Student: A tryptophan lies among the helices of this site on a Strongyloidea pre-rRNA-processing protein TSR2 homolog. The target reads: MASETVYPQEWKQVVDRVIVSWSGYQLGVDFSSGGPETLAKDEWFKEVVAEYIFTARGLKAEDLEDWLNNVLYTEFNLILEDDSVYPTAVFFLEALGYV

The starting antibody Fv reads: VH: DVQLQESGPSLVKPSQTLSLTCSVTGDSVAIGQWSWIRKFPGNRLEYMGYVNNSGSTGYNPSLKSRISITRDTSKNQYYLDLNSVTTEDTATYYCANLSFSYWGQGTLVTVSA VL: DIVLTQSPATLSVTPGNSVSLSCRASQSVKHNVHWYQQKSHESPRLLIKFTQFRASGIPSRFSGSGSGTDFTLSINSVETEDFGMYFCQQIDKKPPTFGGGTKLEIK

Co-folded model of the target and the binder:
């Protein structure tokens, strides 16, 4: 568990809102696609997305897309076929610019 | 409280088939991906393969002609069959879940005449 | 297959001191490295996921860093329960592969 954050709370709030609005991802959480610990993994996912994006230097949307797909697959057994991962990665990176 | 436990013989003769069972509690083998990994004497770990929620498998190419991983969702178990074993297959065999966050305790299988 | 080379093979440390363990990949694995601890007669214990993120219940003295081909596990202020084997694993390319391990032992 992360006991301290290297990012501002307003950034975490942005990340949480984007993830909560992410219908394909939320469907996976609703169906417990990550197993019995899916809810704990959901909280973990929000924390690590916030930290990864905030601390990675020179992160491009394609790199973030690849990272998101790998985490979604390995932790949540989730492959999003709705083409939403790339636009979500773009949105995260654009939103980071206003923090 | 997810638990995985390996079971099967501890001694297998060369040329026979090594058969192991992974029993899962606290999660369903019908969901996600379930793996076998082995550890040789000398601490070398090798990923062997998986079975997923559709029953599809993926195997390490080094084992592809000899390995079969199957599951029985009614018993909440999945299985390893490794054909035509030699003494080089002596290892501790582990089952593990998709994220590698839960592992069985491991079972040592010795292949010896 | 992607080869992971861990160094040193053995690392002797006095408890209270800090150490770094190296894992080098034969080609880029991006940020897709996990780290495990394994003590004698136990199964591997997942420490670090995706290069830098501690698994549940792992003390904050463990941290991970790196990207591409060079990865590091750091243990700040080693405790006596930390001695044992440490393995890196890449999950970027199939099949997943493991490093040869680093043995952490008391000096």
């Amino acid at each position: 568990m992360a006991s301290e954050t290297v990012y501002p709370q307003e950034w975490k709030q942005v990340v949480d809102r984007v993830i909560v609005s992410w219908s394909g991802y939320q469907l996976g959480v609703d169906f417990s696609s990550g197993g019995p610990e899916t809810l704990a993994k959901d909280e973990w996912f929000k924390e690590v997305v916030a930290e990864y994006i905030f601390t990675a230097r020179g992160l491009k949307a394609e790199d973030l897309e690849d990272w998101l797909n790998n985490v979604l697959y390995t932790e949540f057994n989730l492959i999003l076929e709705d083409d939403s991962v790339y636009p979500t990665a773009v949105f995260f990176l654009e939103a980071l610019g206003y923090v | 409280d997810v638990q995985l436990q390996e079971s099967g013989p501890s001694l297998v003769k060369p040329s026979q088939t090594l058969s192991l069972t992974c029993s899962v509690t606290g999660d369903s083998v019908a969901i996600g991906q379930w793996s076998w990994i082995r550890k040789f004497p000398g601490n070398r770990l090798e990923y062997m393969g998986y079975v997923n929620n559709s029953g599809s498998t993926g195997y390490n190419p080094s084992l592809k002609s000899r390995i079969s991983i199957t599951r029985d969702t009614s018993k909440n178990q999945y299985y390893l069959d490794l054909n035509s074993v030699t003494t080089e297959d002596t290892a501790t065999y582990y089952c593990a879940n998709l994220s590698f966050s839960y592992w069985g305790q491991g079972t040592l299988v010795t292949v010896s005449a | 297959d992607i080869v992971l080379t861990q160094s040193p093979a053995t690392l002797s440390v006095t408890p209270g001191n800090s150490v770094s363990l190296s894992c080098r990949a034969s080609q880029s694995v991006k940020h897709n490295v996990h780290w495990y601890q394994q003590k004698s007669h136990e199964s591997p214990r997942l420490l670090i996921k995706f290069t830098q993120f501690r698994a549940s219940g792992i003390p904050s003295r463990f941290s991970g860093s790196g990207s591409g081909t060079d990865f590091t596990l750091s243990i700040n202020s080693v405790e006596t329960e930390d001695f044992g084997m440490y393995f890196c694993q890449q999950i970027d390319k199939k099949p997943p592969t493991f490093g040869g391990g680093t043995k952490l032992e008391i000096k």

How does it meet that tryptophan?

Tutor: L:F50 and L:K49 rest against it, at W44. H: and L: mark the heavy and light chains, numbered sequentially, and target residues have no prefix. Every structure and outcome here is inferred from computational prediction rather than measured.

Student: What does L:H31Y/L:R54I do?

Tutor: It ranks far worse than the start. In CDR-L1, L:H31 hydrogen-bonds and packs with Y52, while L:R54 only grazes W44. The mutant cannot be placed reliably, so neither swap can be singled out.

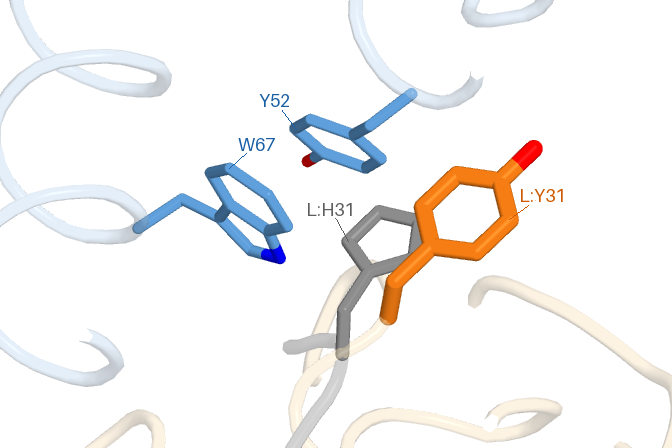
L:H31Y near Y52 and W67, with the old side chain gray, the new orange and target residues blue. Only one of the repeated predictions is pictured each time, with dashes for its possible hydrogen bonds; a bond that most other predictions lack is treated as absent in the text.

Student: And H:Y102H/L:N32Q/L:F50I?

Tutor: A large predicted loss. Originally, H:Y102 hydrogen-bonds to E37, L:N32 to N70, and the CDR-L2 ring of L:F50 lies against W44, N70, V71 and E75. Isoleucine may cover that patch poorly, but there is no dependable pose to check.

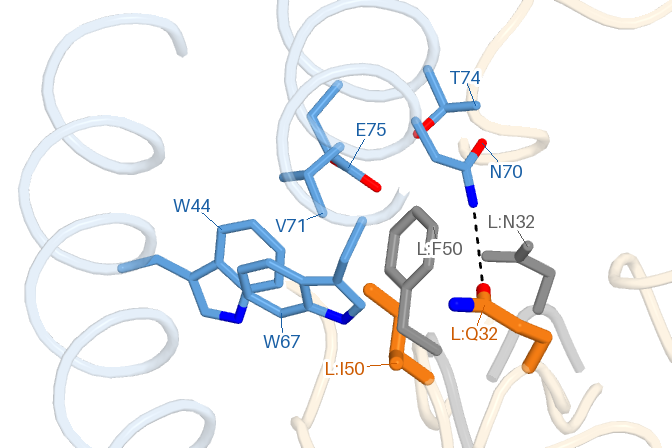
L:F50I/L:N32Q beside W44, N70, V71 and E75.

Student: What about H:G32Q/L:D92Y?

Tutor: It ranks far better and becomes the template, the design that further swaps build on. Glycine in CDR-H1 hardly reaches N77, whereas glutamine's amide hydrogen-bonds to both N77 and the S33 backbone. In CDR-L3, L:Y92 brushes D66 and N70, and removing the aspartate may ease repulsion from D66. L:K30 also gains a salt bridge to D63. Either swap could be responsible.

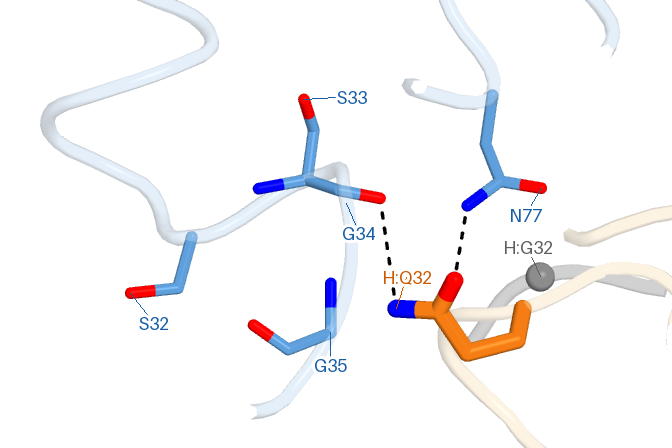
H:G32Q with the S32–G35 loop and N77.

Student: How does H:Q32N/H:Q33V/L:Q52R compare?

Tutor: It is predicted to destabilize the complex greatly. The shorter asparagine loses both hydrogen bonds of H:Q32, and valine gives up those of H:Q33 to Y73 and N77. L:R52 turns a hydrogen bond with E51 into a salt bridge and reaches T55, apparently without compensating.

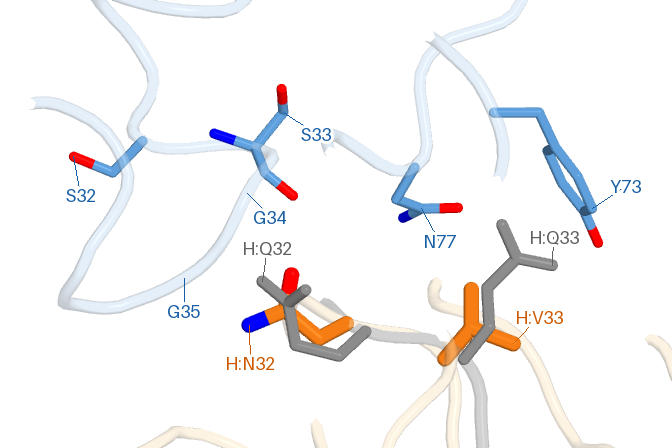
H:Q32N/H:Q33V near S33, Y73 and N77.

Student: And H:I31L/H:N53Q/H:S101D?

Tutor: A predicted gain, so all three enter the template. In CDR-H3, aspartate replaces an unengaged serine and forms a salt bridge with K41, despite lying near the acidic E75. H:L31 loses a faint contact with N77, and H:Q53 keeps one. The bridge is a plausible cause, though not isolated.

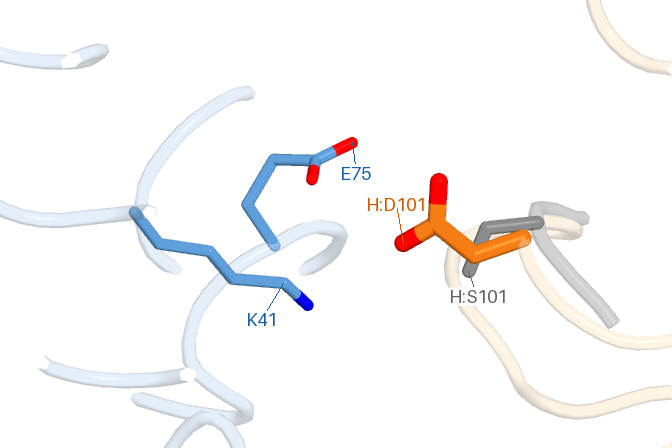
H:S101D with K41 and E75.

Student: What happens with H:Y50F/H:S99P?

Tutor: The pair is predicted to be very damaging, and its placement is uncertain. H:Y50 only skims Y73, while H:S99 sits against E75. Proline might distort CDR-H3, although the lost tyrosine hydroxyl could also matter.

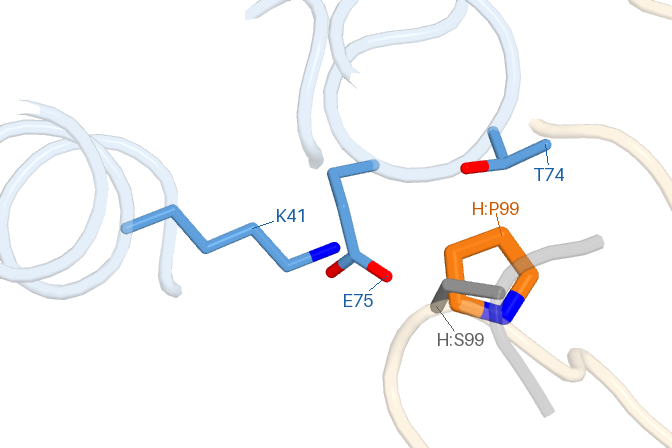
H:S99P laid onto the earlier pose, near K41, T74 and E75.

Student: And H:S99V/L:I91L?

Tutor: This also ranks far worse, without a trustworthy pose. The template has H:S99 against E75 and the L:I91 backbone hydrogen-bonded to N70. Both mutants replacing that serine suggest a need for something small and polar, but each carries another swap.

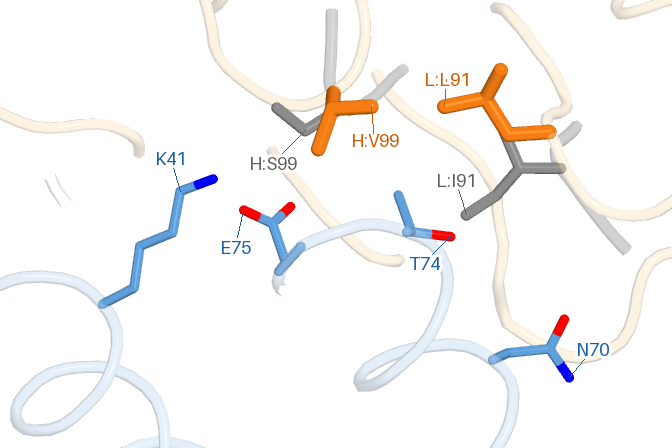
H:S99V/L:I91L near N70, T74 and E75.

Student: How about H:Y102N/L:Q52L?

Tutor: It is predicted to be harmful. The hydrogen bonds from H:Y102 to E37 and L:Q52 to E51 both vanish. Asparagine is probably too short, and leucine's side chain has no donor to offer a carboxylate.

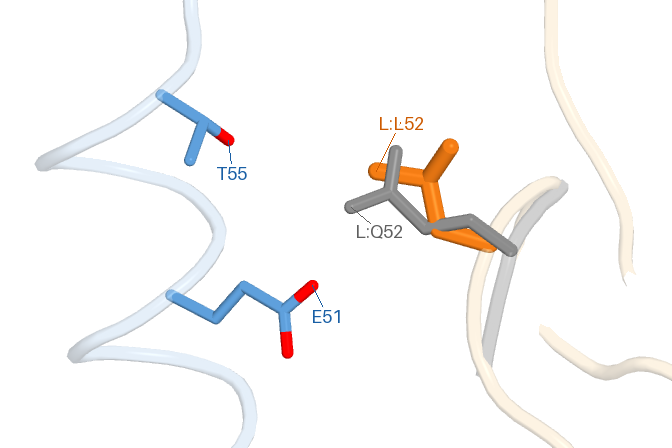
L:Q52L beside E51 and T55.

Student: What of H:D101S/L:Y92K?

Tutor: It ranks worse. Restoring serine removes the K41 salt bridge, which fits the idea that the bridge helps. Lysine, like the tyrosine before it, merely grazes D66 and N70, forming no replacement charge pair.

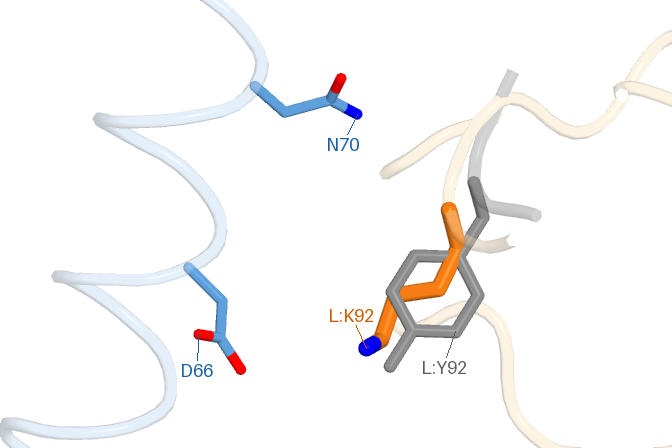
L:Y92K near D66 and N70.

Student: And H:Q32R/H:L98I?

Tutor: The pair is predicted to be tolerated, ranking about level, so the template stays. Arginine trades the N77 hydrogen bond for packing and bonds to the backbones of S32 and S33. Isoleucine keeps leucine's contact with T74 but loses Y73. These changes may offset each other.

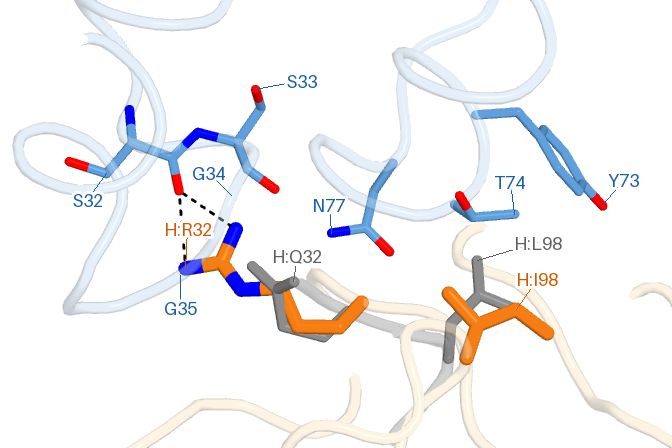
H:Q32R/H:L98I with S32, S33, Y73, T74 and N77.

Student: Where does H:Q33E/H:S54Y land?

Tutor: It ranks better and becomes the template. Glutamate hydrogen-bonds and packs with Y73 as glutamine does, and neither residue at H:54 makes steady contact, so the swapped positions explain little. Elsewhere, L:K94 gains a hydrogen bond to Y73, L:F50 reaches T74, and H:Y102 settles against E37.

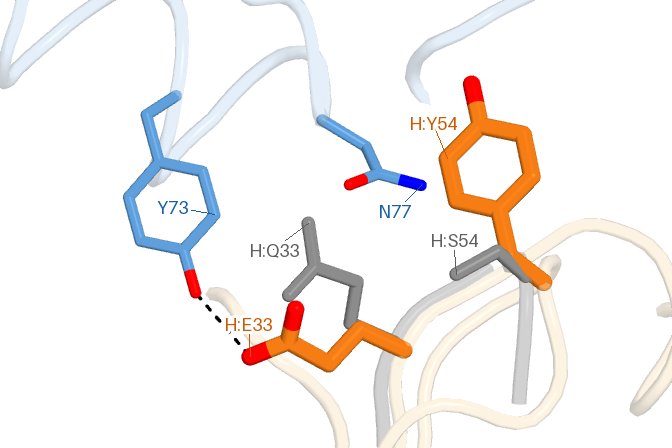
H:Q33E/H:S54Y near Y73 and N77.

Student: What about H:Q32L/H:Q53E?

Tutor: A predicted loss. In CDR-H2, glutamate preserves the hydrogen bond that H:Q53 now makes to N77. Leucine, however, cannot reproduce glutamine's bond to the S33 backbone, which seems the likelier cost.

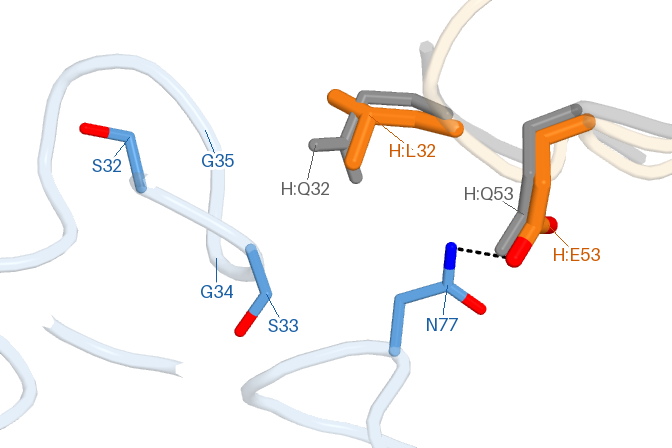
H:Q32L/H:Q53E beside S33, G35 and N77.

Student: And H:D101P/L:F50L?

Tutor: It is predicted to be very harmful. Proline removes the charge paired with K41, and leucine replaces the flat ring against W44 and V71. With no reliable pose, the blame cannot be divided.

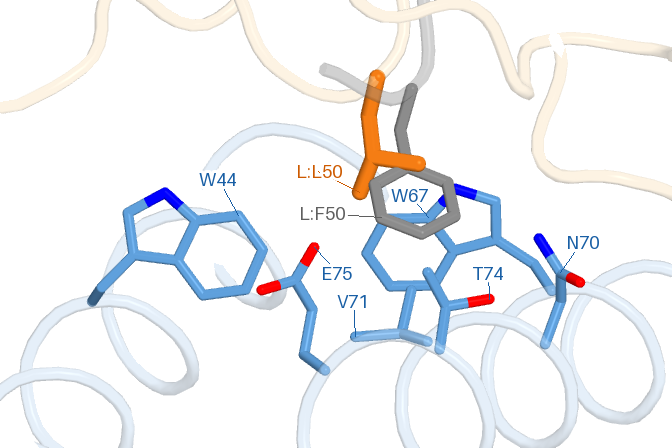
L:F50L among W44, N70, V71, T74 and E75.

Student: How does H:D27R/L:Y92H fare?

Tutor: It ranks far worse. H:D27 rests on P36, whereas arginine only skims that loop. Histidine loses the hydrogen bond that L:Y92 makes to D66 in this template, perhaps through shorter reach. Bonds to S33, N70 and Y73 disappear elsewhere, suggesting a wider shift.

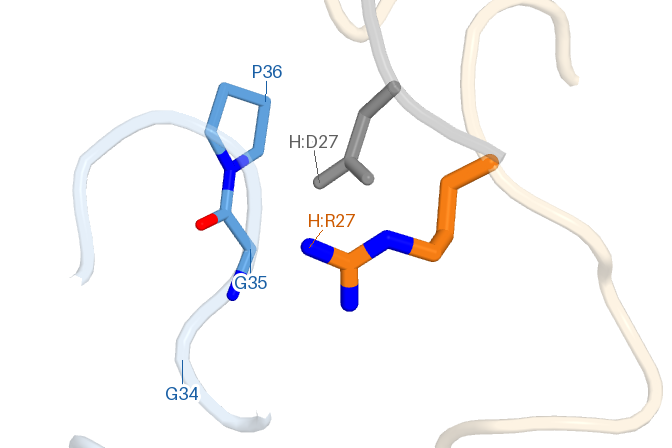
H:D27R near G34, G35 and P36.

Student: What does L:K30F/L:F53W/L:Y92F do?

Tutor: It is predicted to destabilize the complex severely, and no convincing pose emerges. The phenylalanines remove the charge that bridges D63 and D66 and the hydroxyl that bonds to D66. Tryptophan may also be too bulky where L:F53 meets V48, E51 and Y52.

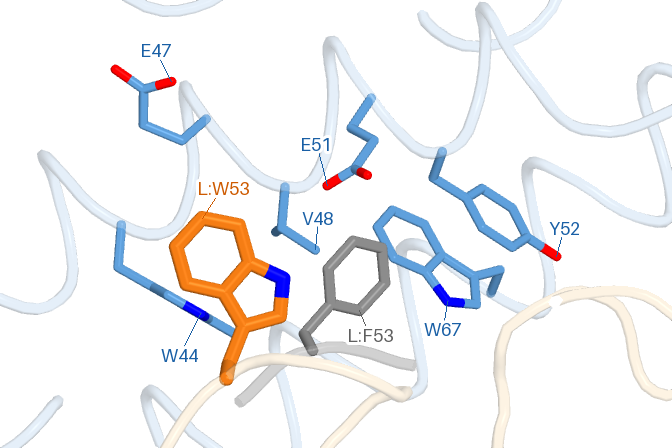
L:F53W beside V48, E51, Y52 and W67.

Student: And H:Q32S/L:K30E/L:F50S?

Tutor: A large predicted loss. The mutant's position is unresolved, but the template suggests reasons: H:S32 may fall short of S33, L:E30 would face the like charges of D63 and D66, and L:S50 would leave the W44 patch poorly covered.

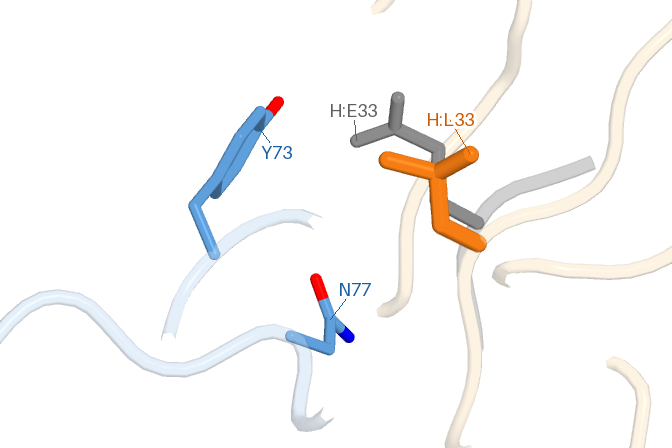
H:E33L near Y73 and N77.

Student: I have skipped ahead by one mutant. What about H:E33L/H:Y102K, which comes just before that triple swap, on the same template?

Tutor: It ranks far worse. Leucine still lies against Y73 but loses the hydrogen bond. Lysine, despite its complementary charge, keeps neither the bond nor the packing of H:Y102 with E37, so the ring's shape may matter. Like the triple swap containing L:F50S, it leaves the template unchanged.

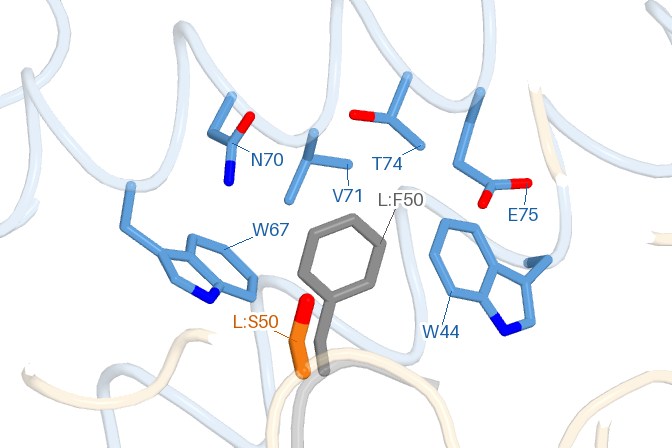
L:F50S laid onto the earlier pose, near W44, V71 and E75.

Student: Which design is best overall?

Tutor: The template carrying H:I31L/H:G32Q/H:Q33E/H:N53Q/H:S54Y/H:S101D/L:D92Y, which ranks far better than the start and has a confidently predicted interface: VH: DVQLQESGPSLVKPSQTLSLTCSVTGDSVALQEWSWIRKFPGNRLEYMGYVNQYGSTGYNPSLKSRISITRDTSKNQYYLDLNSVTTEDTATYYCANLSFDYWGQGTLVTVSA VL: DIVLTQSPATLSVTPGNSVSLSCRASQSVKHNVHWYQQKSHESPRLLIKFTQFRASGIPSRFSGSGSGTDFTLSINSVETEDFGMYFCQQIYKKPPTFGGGTKLEIK

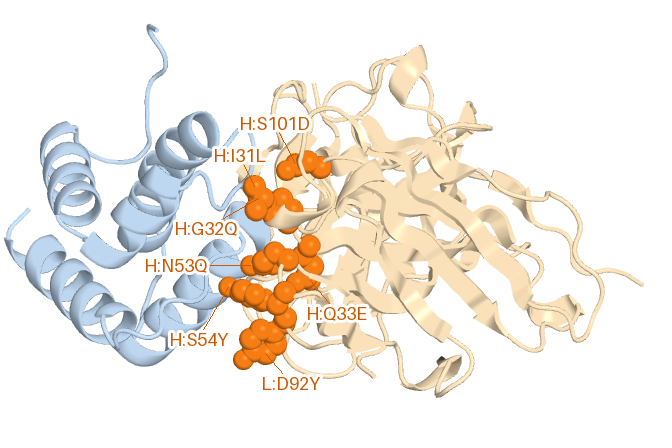
The final complex, with the target pale blue, the binder pale orange and side chains differing from the start as orange spheres.

Student: So what does this target want?

Tutor: The predictions favor phenylalanines at L:50 and L:53 over the helical surface around W44, V48 and V71. They favor complementary charges: L:K30 by D63 and D66, L:K49 by E75, and H:D101 by K41. H:32 seems to need a long hydrogen-bond donor, glutamine or arginine, for the S33 backbone, and H:33 a polar partner for Y73. Tyrosines suit H:102 and L:92, facing E37 and D66.

They disfavor shrinking those rings, replacing hydrogen-bonding groups with aliphatic ones, giving up H:S99 and putting proline at H:101. Because the swaps come in groups, each preference remains an inference.